Substitutions in a nanobody modelled against a Paramecium BolA-like protein

The target is a BolA-like protein from Paramecium, and the sequence used here may represent one domain of it. Its binding site spans a helical surface that includes Arg12, Asn13, Leu16, Gln17, Thr20 and Gln21, a loop at Thr24 and Pro25, and a strand running from Glu26 to Ile31.

Target sequence: MNQIKYSFCKVRNLLLQKLTQDFTPEHLSIINESNLHSVPKGSETHFKITIVSNEFENKSHILRHRSIYQSIDNLKNDYKIHAIQITAKTSNEWQKSTEVNPTPSCRGGSKVKSS

The binder is a 126-residue nanobody (VHH). Both chains are numbered sequentially, with no antibody-specific scheme.

Starting nanobody: QVQLVESGGGLVQAGDSLRLSCAASGRTDSIQLVAWFRQAPGKEREFVAAILLVVGYTYYADSVRGRFTISKDNAKNTVNLRMNSLKSEDTAIYYCAADTDSDSFSIINPGAYDYWGQGTQVTVSS

Here is the predicted structure of the unmutated complex.
């Protein structure tokens, strides 16, 4: 079994791989927030997920969340994930949400140079 | 440390094909995502195509879907962009970019990419 065995973030990497496989997202962020809770150091029990995919077009918030939970249900149970906060948007919605920000620090810039 | 070098740009006529290559050197085992961006005169840098290396999934801007193909050449350790049915609107400097962040990716956002090549010019005459 070719697991990512050199990663300290096994559960996060499995979530990243599964969600990428199932939704082909334009943007995916999976942040381990376990350190904000009373759990052992190095735990992978609390995640904040932002996923942007056109697979969510014409789907309600309820349908988007249901499809995401169906995708990761086995991982959630197998690795005893306690909580997942999900933001699920289409590409168009993601662009519009960033256009509302009045003072973006790095909006539209390259990582190489901002000023 | 990752260095990226693009090659394969040039002058072609509308309807022609062209293949760009992106060669990576240095700490290449840390690269999770490679993308091509382009910048036409007077315009912002825009997303063209990307490949997420660990799973082999590919992404395309709507303007190039069906005409361009991104792929990994394992023998040469390059990421290639084959561009078919070129249009004058495809004229731009094409940049290879790489992301080494394992927590997240943002396919179309240039700010999410840590390393950039110097670019290669593609000019499509009508």
């Amino acid at each position: 079994m070719n697991q990512i065995k050199y990663s300290f973030c096994k559960v996060r990497n499995l979530l990243l791989q599964k969600l990428t496989q199932d939704f082909t997202p334009e943007h995916l962020s999976i942040i381990n927030e376990s350190n904000l809770h009373s759990v052992p150091k190095g735990s992978e029990t609390h995640f904040k997920i932002t996923i942007v995919s056109n697979e969510f077009e014409n789907k309600s918030h309820i349908l988007r969340h249901r499809s995401i939970y169906q995708s990761i249900d086995n991982l959630k149970n197998d690795y005893k994930i306690h909580a997942i906060q999900i933001t699920a948007k289409t590409s168009n919605e993601w662009q519009k949400s960033t256009e509302v920000n009045p003072t973006p620090s790095c909006r539209g810039g390259s990582k190489v140079k901002s000023s | 440390q990752v260095q990226l070098v693009e090659s394969g740009g040039g002058l072609v006529q509308a309807g022609d094909s062209l293949r760009l290559s992106c060669a990576a050197s240095g700490r290449t085992d840390s690269i999770q995502l490679v993308a091509w961006f382009r910048q036409a005169p007077g315009k912002e840098r825009e997303f063209v195509a990307a490949i997420l290396l660990v799973v082999g999934y590919t992404y395309y801007a709507d303007s190039v879907r069906g005409r361009f193909t991104i792929s990994k050449d394992n023998a040469k350790n390059t990421v290639n962009l084959r561009m078919n049915s070129l249009k004058s609107e495809d004229t731009a400097i094409y940049y290879c970019a790489a992301d080494t962040d394992s927590d997240s990716f943002s396919i179309i956002n240039p700010g999410a990419y840590d390393y950039w090549g110097q670019g290669t010019q593609v000019t499509v005459s009508s």

All structures and effects described here are model-based predictions, and none has been checked by experiment. In the starting complex, the nanobody's CDR3 lies along the target's strand, with Asp103, Phe105 and Ile107 forming main-chain hydrogen bonds to Ile30, Leu28 and Glu26, respectively. From CDR2, Val55, Tyr57 and Tyr59 cover the target's helix and adjoining loop. Each design is built on, and compared with, the best one so far, called the current lead; initially this is the starting nanobody.

The first design, Ser104→Asp, alters a CDR3 residue that rests against the target's Ser29. It is predicted to bind much worse. No reliable pose emerges, so its contacts cannot be described. A larger, charged side chain may be hard to accommodate where the two backbones run close together.

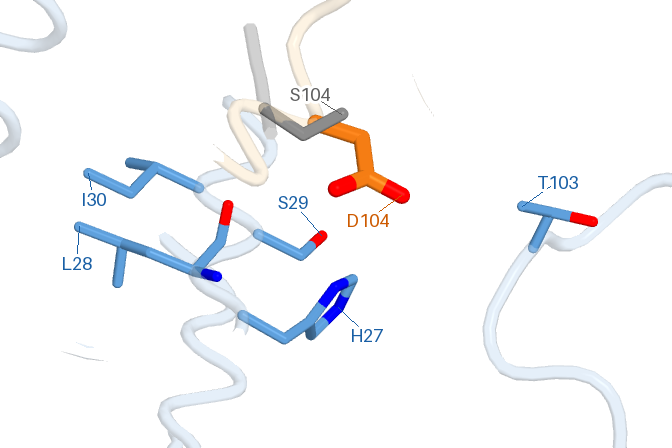
Ser104→Asp near target residues His27, Leu28, Ser29 and Ile30, with the old side chain in gray, the new one in orange and the target in blue. Each close-up shows one of several predicted models, with close polar atoms joined by dashes; some don't hold up in repeat predictions, and the text doesn't count them.

Phe105→Met replaces a CDR3 ring that sits against the target's Leu16, Pro25 and Leu28, at a position whose backbone bonds to His27 and Leu28. Predicted binding is again much worse, and the model cannot place the nanobody with confidence. Methionine is hydrophobic too, but its flexible chain probably fills this patch less well than a flat, rigid ring.

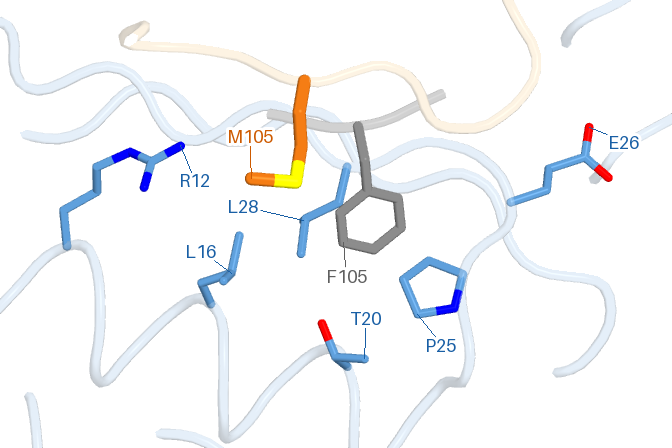
Phe105→Met with target residues Leu16, Thr20, Pro25 and Leu28.

Phe105→Trp puts a larger aromatic group at the same position, between the target's Leu16, Pro25 and Leu28. This design is predicted to bind worse and also lacks a dependable pose. The indole may be too bulky for the space that phenylalanine occupies.

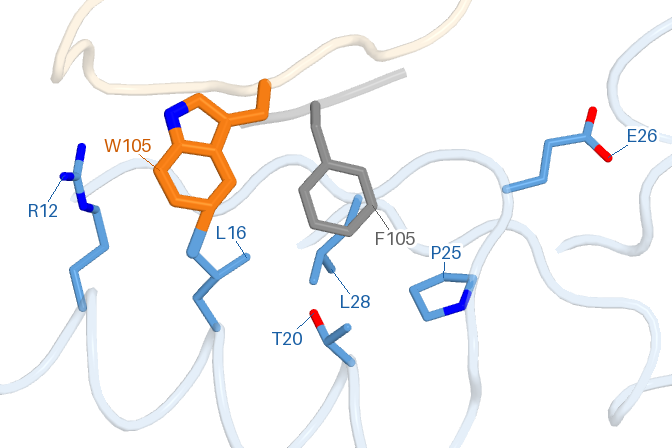
Phe105→Trp with target residues Leu16, Pro25, Glu26 and Leu28.

Further along CDR3, Ile108→Tyr changes a residue that only grazes the target's Glu26 and Gln95. The design is predicted to bind much better and becomes the current lead. The pose shifts, and Tyr108 now lies against Glu26. A ring plausibly offers the glutamate side chain a broader surface than isoleucine does, although the repositioning of the nanobody may also contribute.

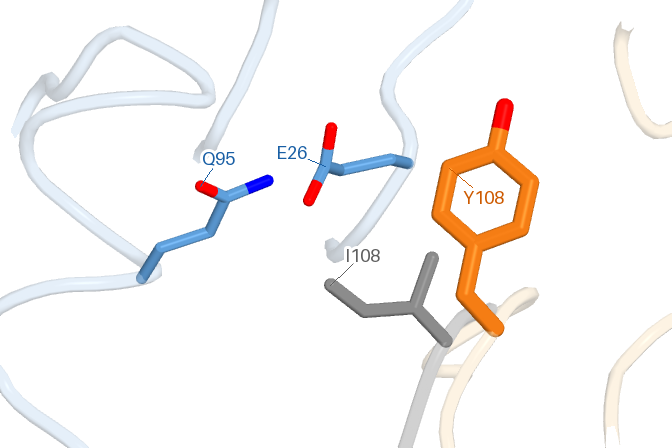
Ile108→Tyr with target residues Glu26 and Gln95.

Asp103→Leu acts at the other end of the paired segment. In the current lead, Asp103 forms a salt bridge with the target's Arg12, the main-chain bond with Ile30 and a hydrogen bond to the backbone of the target's Cys106. The substitution is predicted to worsen binding. In the shifted pose only the Ile30 bond survives, which suggests that a hydrocarbon side chain cannot make up for the carboxylate's polar interactions.

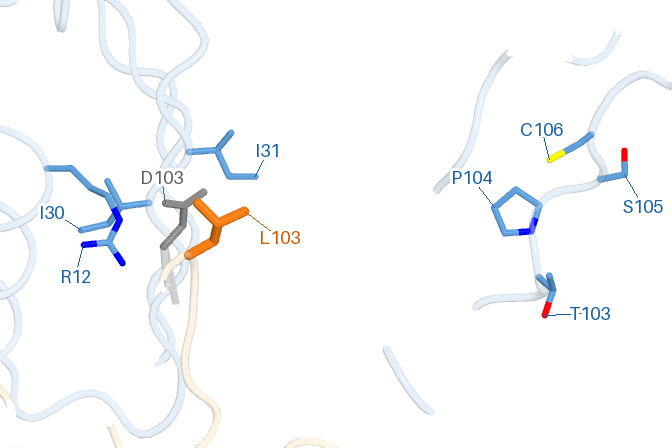
Asp103→Leu with target residues Arg12, Ile30 and Cys106.

Asp103→Pro replaces the same partner of the target's Arg12, Ile30 and Cys106. Here the model predicts much worse binding and finds no trustworthy pose. Proline lacks both the charge and the backbone amide hydrogen, and it restricts the chain's shape, so it may disrupt the strand pairing that leucine preserves.

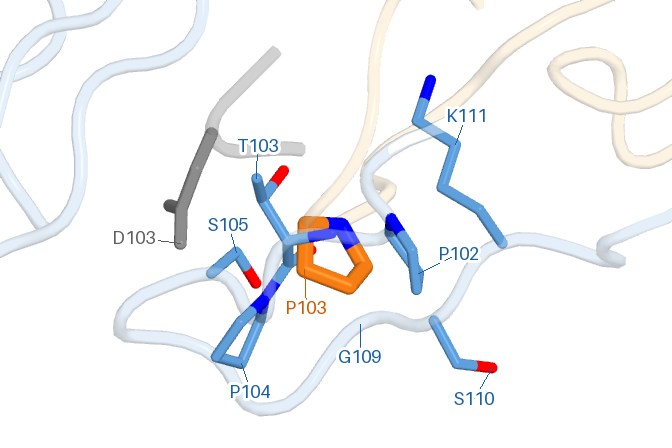
Asp103→Pro laid onto the earlier design's pose, with target residues Pro102 to Ser105 and Gly109 to Lys111.

Ser104→Tyr returns to the small residue facing the target's Ser29. This design is predicted to bind much worse. The tyrosine reaches the target's His27, Ser29 and Arg107, but the pose shifts: the nanobody's Tyr57 loses Thr20, and its Phe105 loses the backbone hydrogen bond to His27. Together with the aspartate result, this suggests that the position has little room, and that new local contacts can come at the expense of established ones.

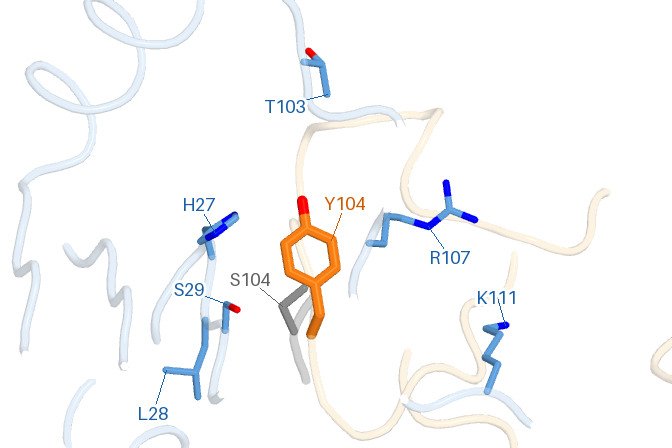
Ser104→Tyr with target residues His27, Ser29 and Arg107.

Phe105→Tyr adds a hydroxyl to the ring that contacts the target's Leu16, Pro25 and Leu28. Predicted binding is about the same, and the current lead keeps phenylalanine. Despite a shift in pose, tyrosine retains the packing and backbone bonds and adds a hydrogen bond to the target's Thr20. That bond may merely repay the cost of taking the hydroxyl out of water.

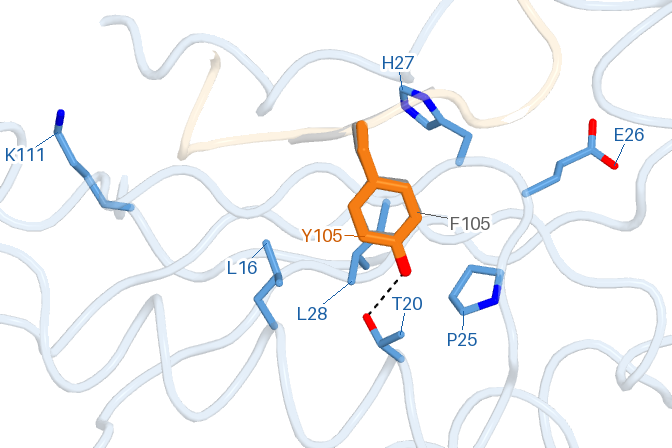
Phe105→Tyr with target residues Leu16, Thr20, Pro25 and Leu28.

Phe105→Trp is next made with Tyr108 present, again replacing the ring that meets the target's Leu16, Pro25 and Leu28. As before, it is predicted to bind worse. This time a pose is available, though a shifted one: tryptophan keeps the backbone bonds and lies along the target's Pro25, Glu26, His27 and Leu28, but no longer touches Leu16. A new contact between the nanobody's Asp101 and the target's Lys111 does not compensate. The patch appears to suit a six-membered ring that can bridge helix and strand.

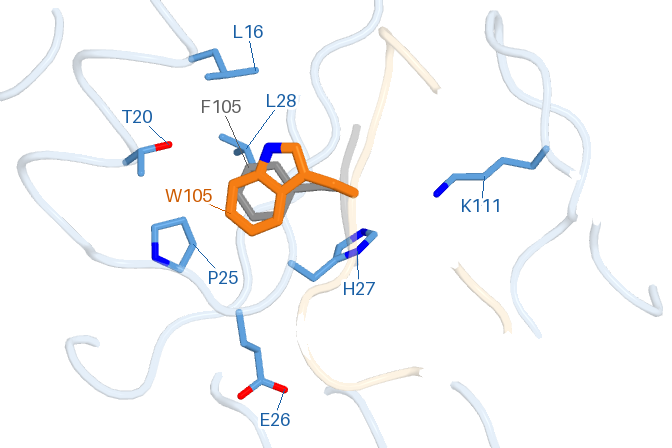
Phe105→Trp with target residues Leu16, Pro25, Glu26, His27, Leu28 and Lys111.

Tyr108→Phe removes the hydroxyl from the ring resting on the target's Glu26. The model predicts essentially unchanged binding, so tyrosine stays. The pose shifts, yet phenylalanine makes the same contact, implying that the advantage over isoleucine comes from the ring rather than the hydroxyl.

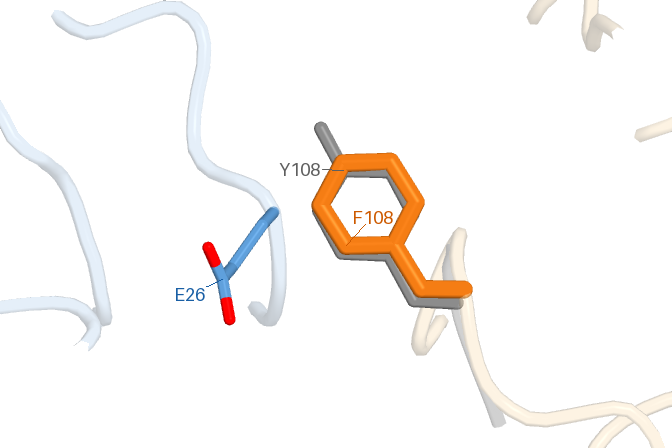
Tyr108→Phe with target residue Glu26.

In CDR2, Val54→Leu lengthens a side chain that contacts the target's Ile4 in the current lead. This design is predicted to bind better and takes over as the current lead. With a shift in pose, Leu54 settles against the target's Asn13 instead. Its extra reach may seat CDR2 more snugly on the helix, although an exchange of partners does not by itself explain the gain.

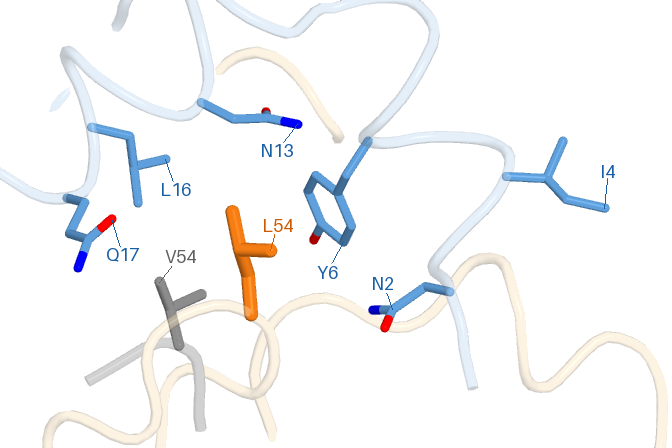
Val54→Leu with target residues Ile4, Asn13, Leu16 and Gln17.

Thr28→Phe alters a CDR1 residue that just brushes the target's Met1. Predicted binding stays about level, and the substitution is not kept. The new ring finds no lasting contact with the target, while the nanobody's Phe105 gains some packing against His27. Position 28 seems too far from the site for added bulk to matter.

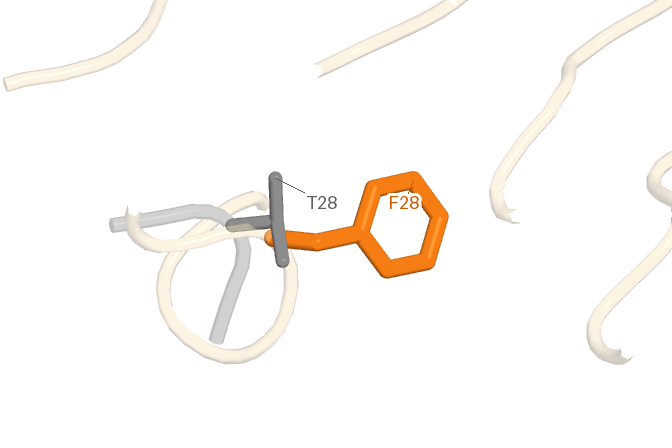
Thr28→Phe, with the old binder laid onto the new pose and no target residue near enough to be drawn.

Val55→Ile extends a CDR2 side chain that touches the target's Gln17. The design is predicted to bind better, and it becomes the current lead, carrying Leu54 and Tyr108 with it. Ile55 retains Gln17 and also reaches Leu16 and Thr20. The additional carbon probably fills a gap on the helix face while preserving valine's branched shape.

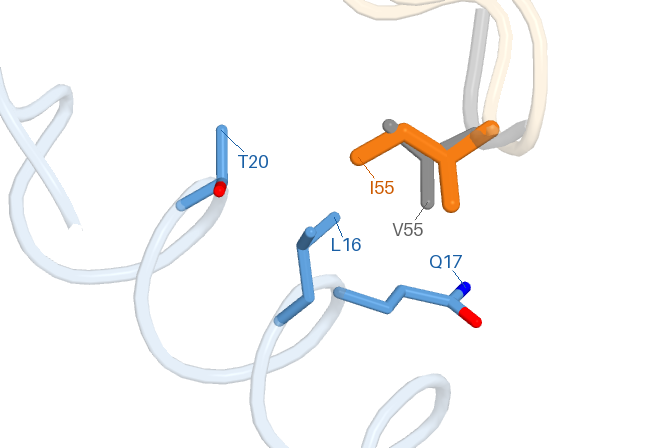
Val55→Ile with target residues Leu16, Gln17 and Thr20.

Ser106→Asp replaces the CDR3 serine that hydrogen-bonds to the target's His27. Binding is predicted to be much worse. The nanobody adopts a different pose, in which Asp106 lies against the target's Ser29 and Ile31 and the His27 bond is absent. A small neutral hydroxyl appears to suit the original arrangement in a way that a carboxylate does not.

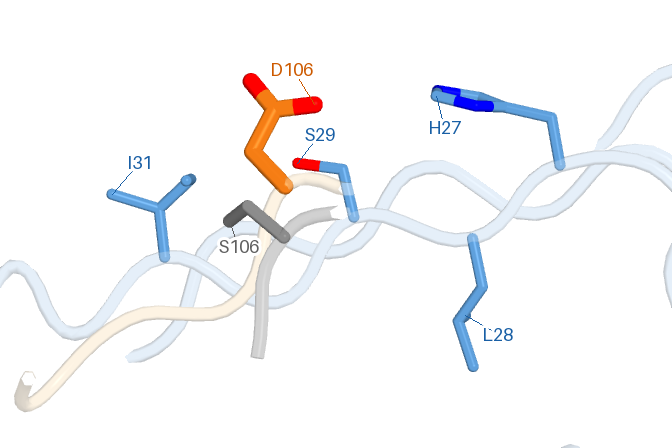
Ser106→Asp, with the old binder laid onto the new pose, alongside target residues His27, Ser29 and Ile31.

Ile107→Val shortens a residue that both leans on the target's Glu26 and pairs with its backbone. No appreciable change in binding is predicted, and isoleucine is retained. Valine preserves both interactions, although the nanobody's Phe105 loses contact with Pro25. Either branched side chain seems able to support the strand pairing here.

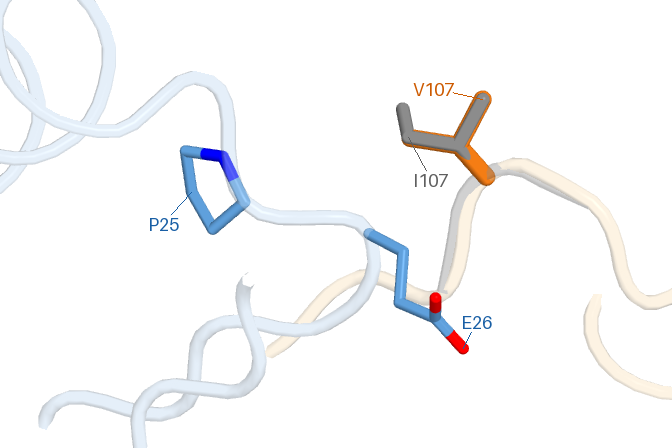
Ile107→Val with target residues Pro25 and Glu26.

Gln32→Tyr changes a CDR1 residue in marginal contact with the target's Arg12. The design is predicted to bind about as well as the current lead and is set aside. In the shifted pose, tyrosine only skims the target's Lys5, so one slight contact appears simply to replace another.

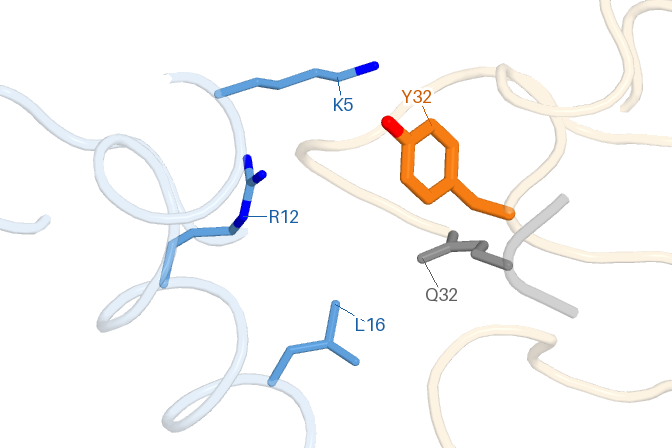
Gln32→Tyr with target residues Lys5, Arg12 and Leu16.

Ser102→Pro substitutes a CDR3 residue whose backbone hydrogen-bonds to the target's Arg12. Predicted binding is similar, and the serine remains. The pose shifts but the bond persists, presumably because it uses the carbonyl oxygen, which proline also has. Unlike position 103, this position does not pair with the target's strand, which may explain its tolerance.

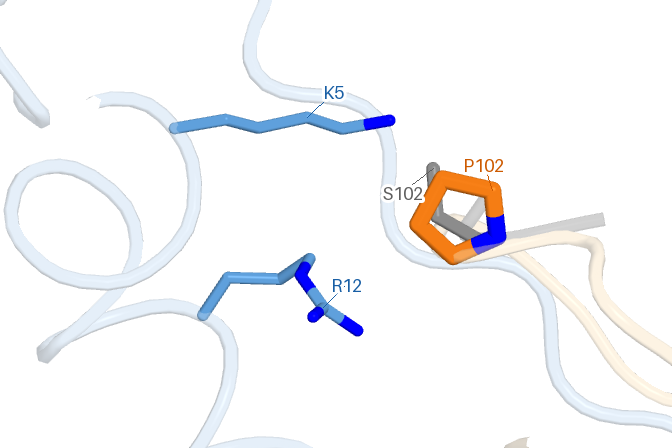
Ser102→Pro with target residues Lys5 and Arg12.

The best design overall is therefore Val54→Leu + Val55→Ile + Ile108→Tyr. It is predicted to bind much better than the starting nanobody, and its interface is modelled with confidence.

Final nanobody: QVQLVESGGGLVQAGDSLRLSCAASGRTDSIQLVAWFRQAPGKEREFVAAILLLIGYTYYADSVRGRFTISKDNAKNTVNLRMNSLKSEDTAIYYCAADTDSDSFSIYNPGAYDYWGQGTQVTVSS

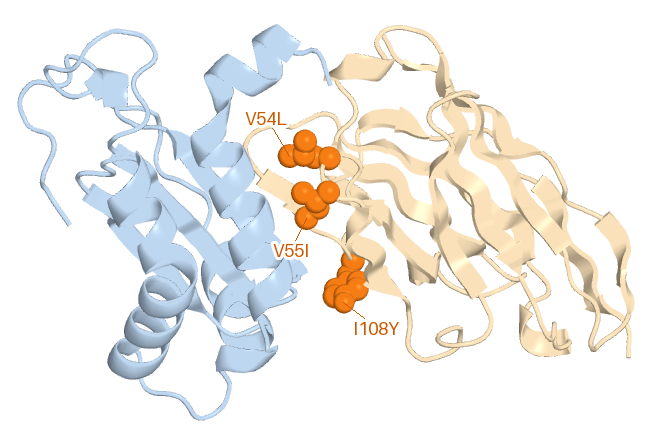
The whole final complex, with the target in pale blue, the nanobody in pale orange and the side chains that differ from the start as orange spheres.

The predictions favor a binder whose CDR3 pairs with the target's strand from Glu26 to Ile30, through the backbones of positions 103, 105 and 107. Position 105 is best served by phenylalanine or tyrosine, bridging the target's Leu16, Pro25 and Leu28, and position 108 by either of these rings against Glu26. Small, neutral serines are favored at 104 and 106, facing the target's Ser29 and His27, while 107 accepts isoleucine or valine. Aspartate is preferred at 103, although its salt bridge to Arg12 is not seen in the final model.

On the target's helix, the predictions favor modestly larger aliphatic residues in CDR2: leucine at 54 against Asn13, and isoleucine at 55 against Leu16, Gln17 and Thr20. The nanobody's Tyr57 and Tyr59 cover the target's Thr20, Gln21, Thr24 and Pro25, but neither is varied here. Aromatic residues at CDR1 positions 28 and 32, and proline at 102, bring no predicted benefit. The substitutions to avoid, according to the model, are leucine or proline at 103, aspartate or tyrosine at 104, methionine or tryptophan at 105, and aspartate at 106, all within the segment that runs along the target's strand.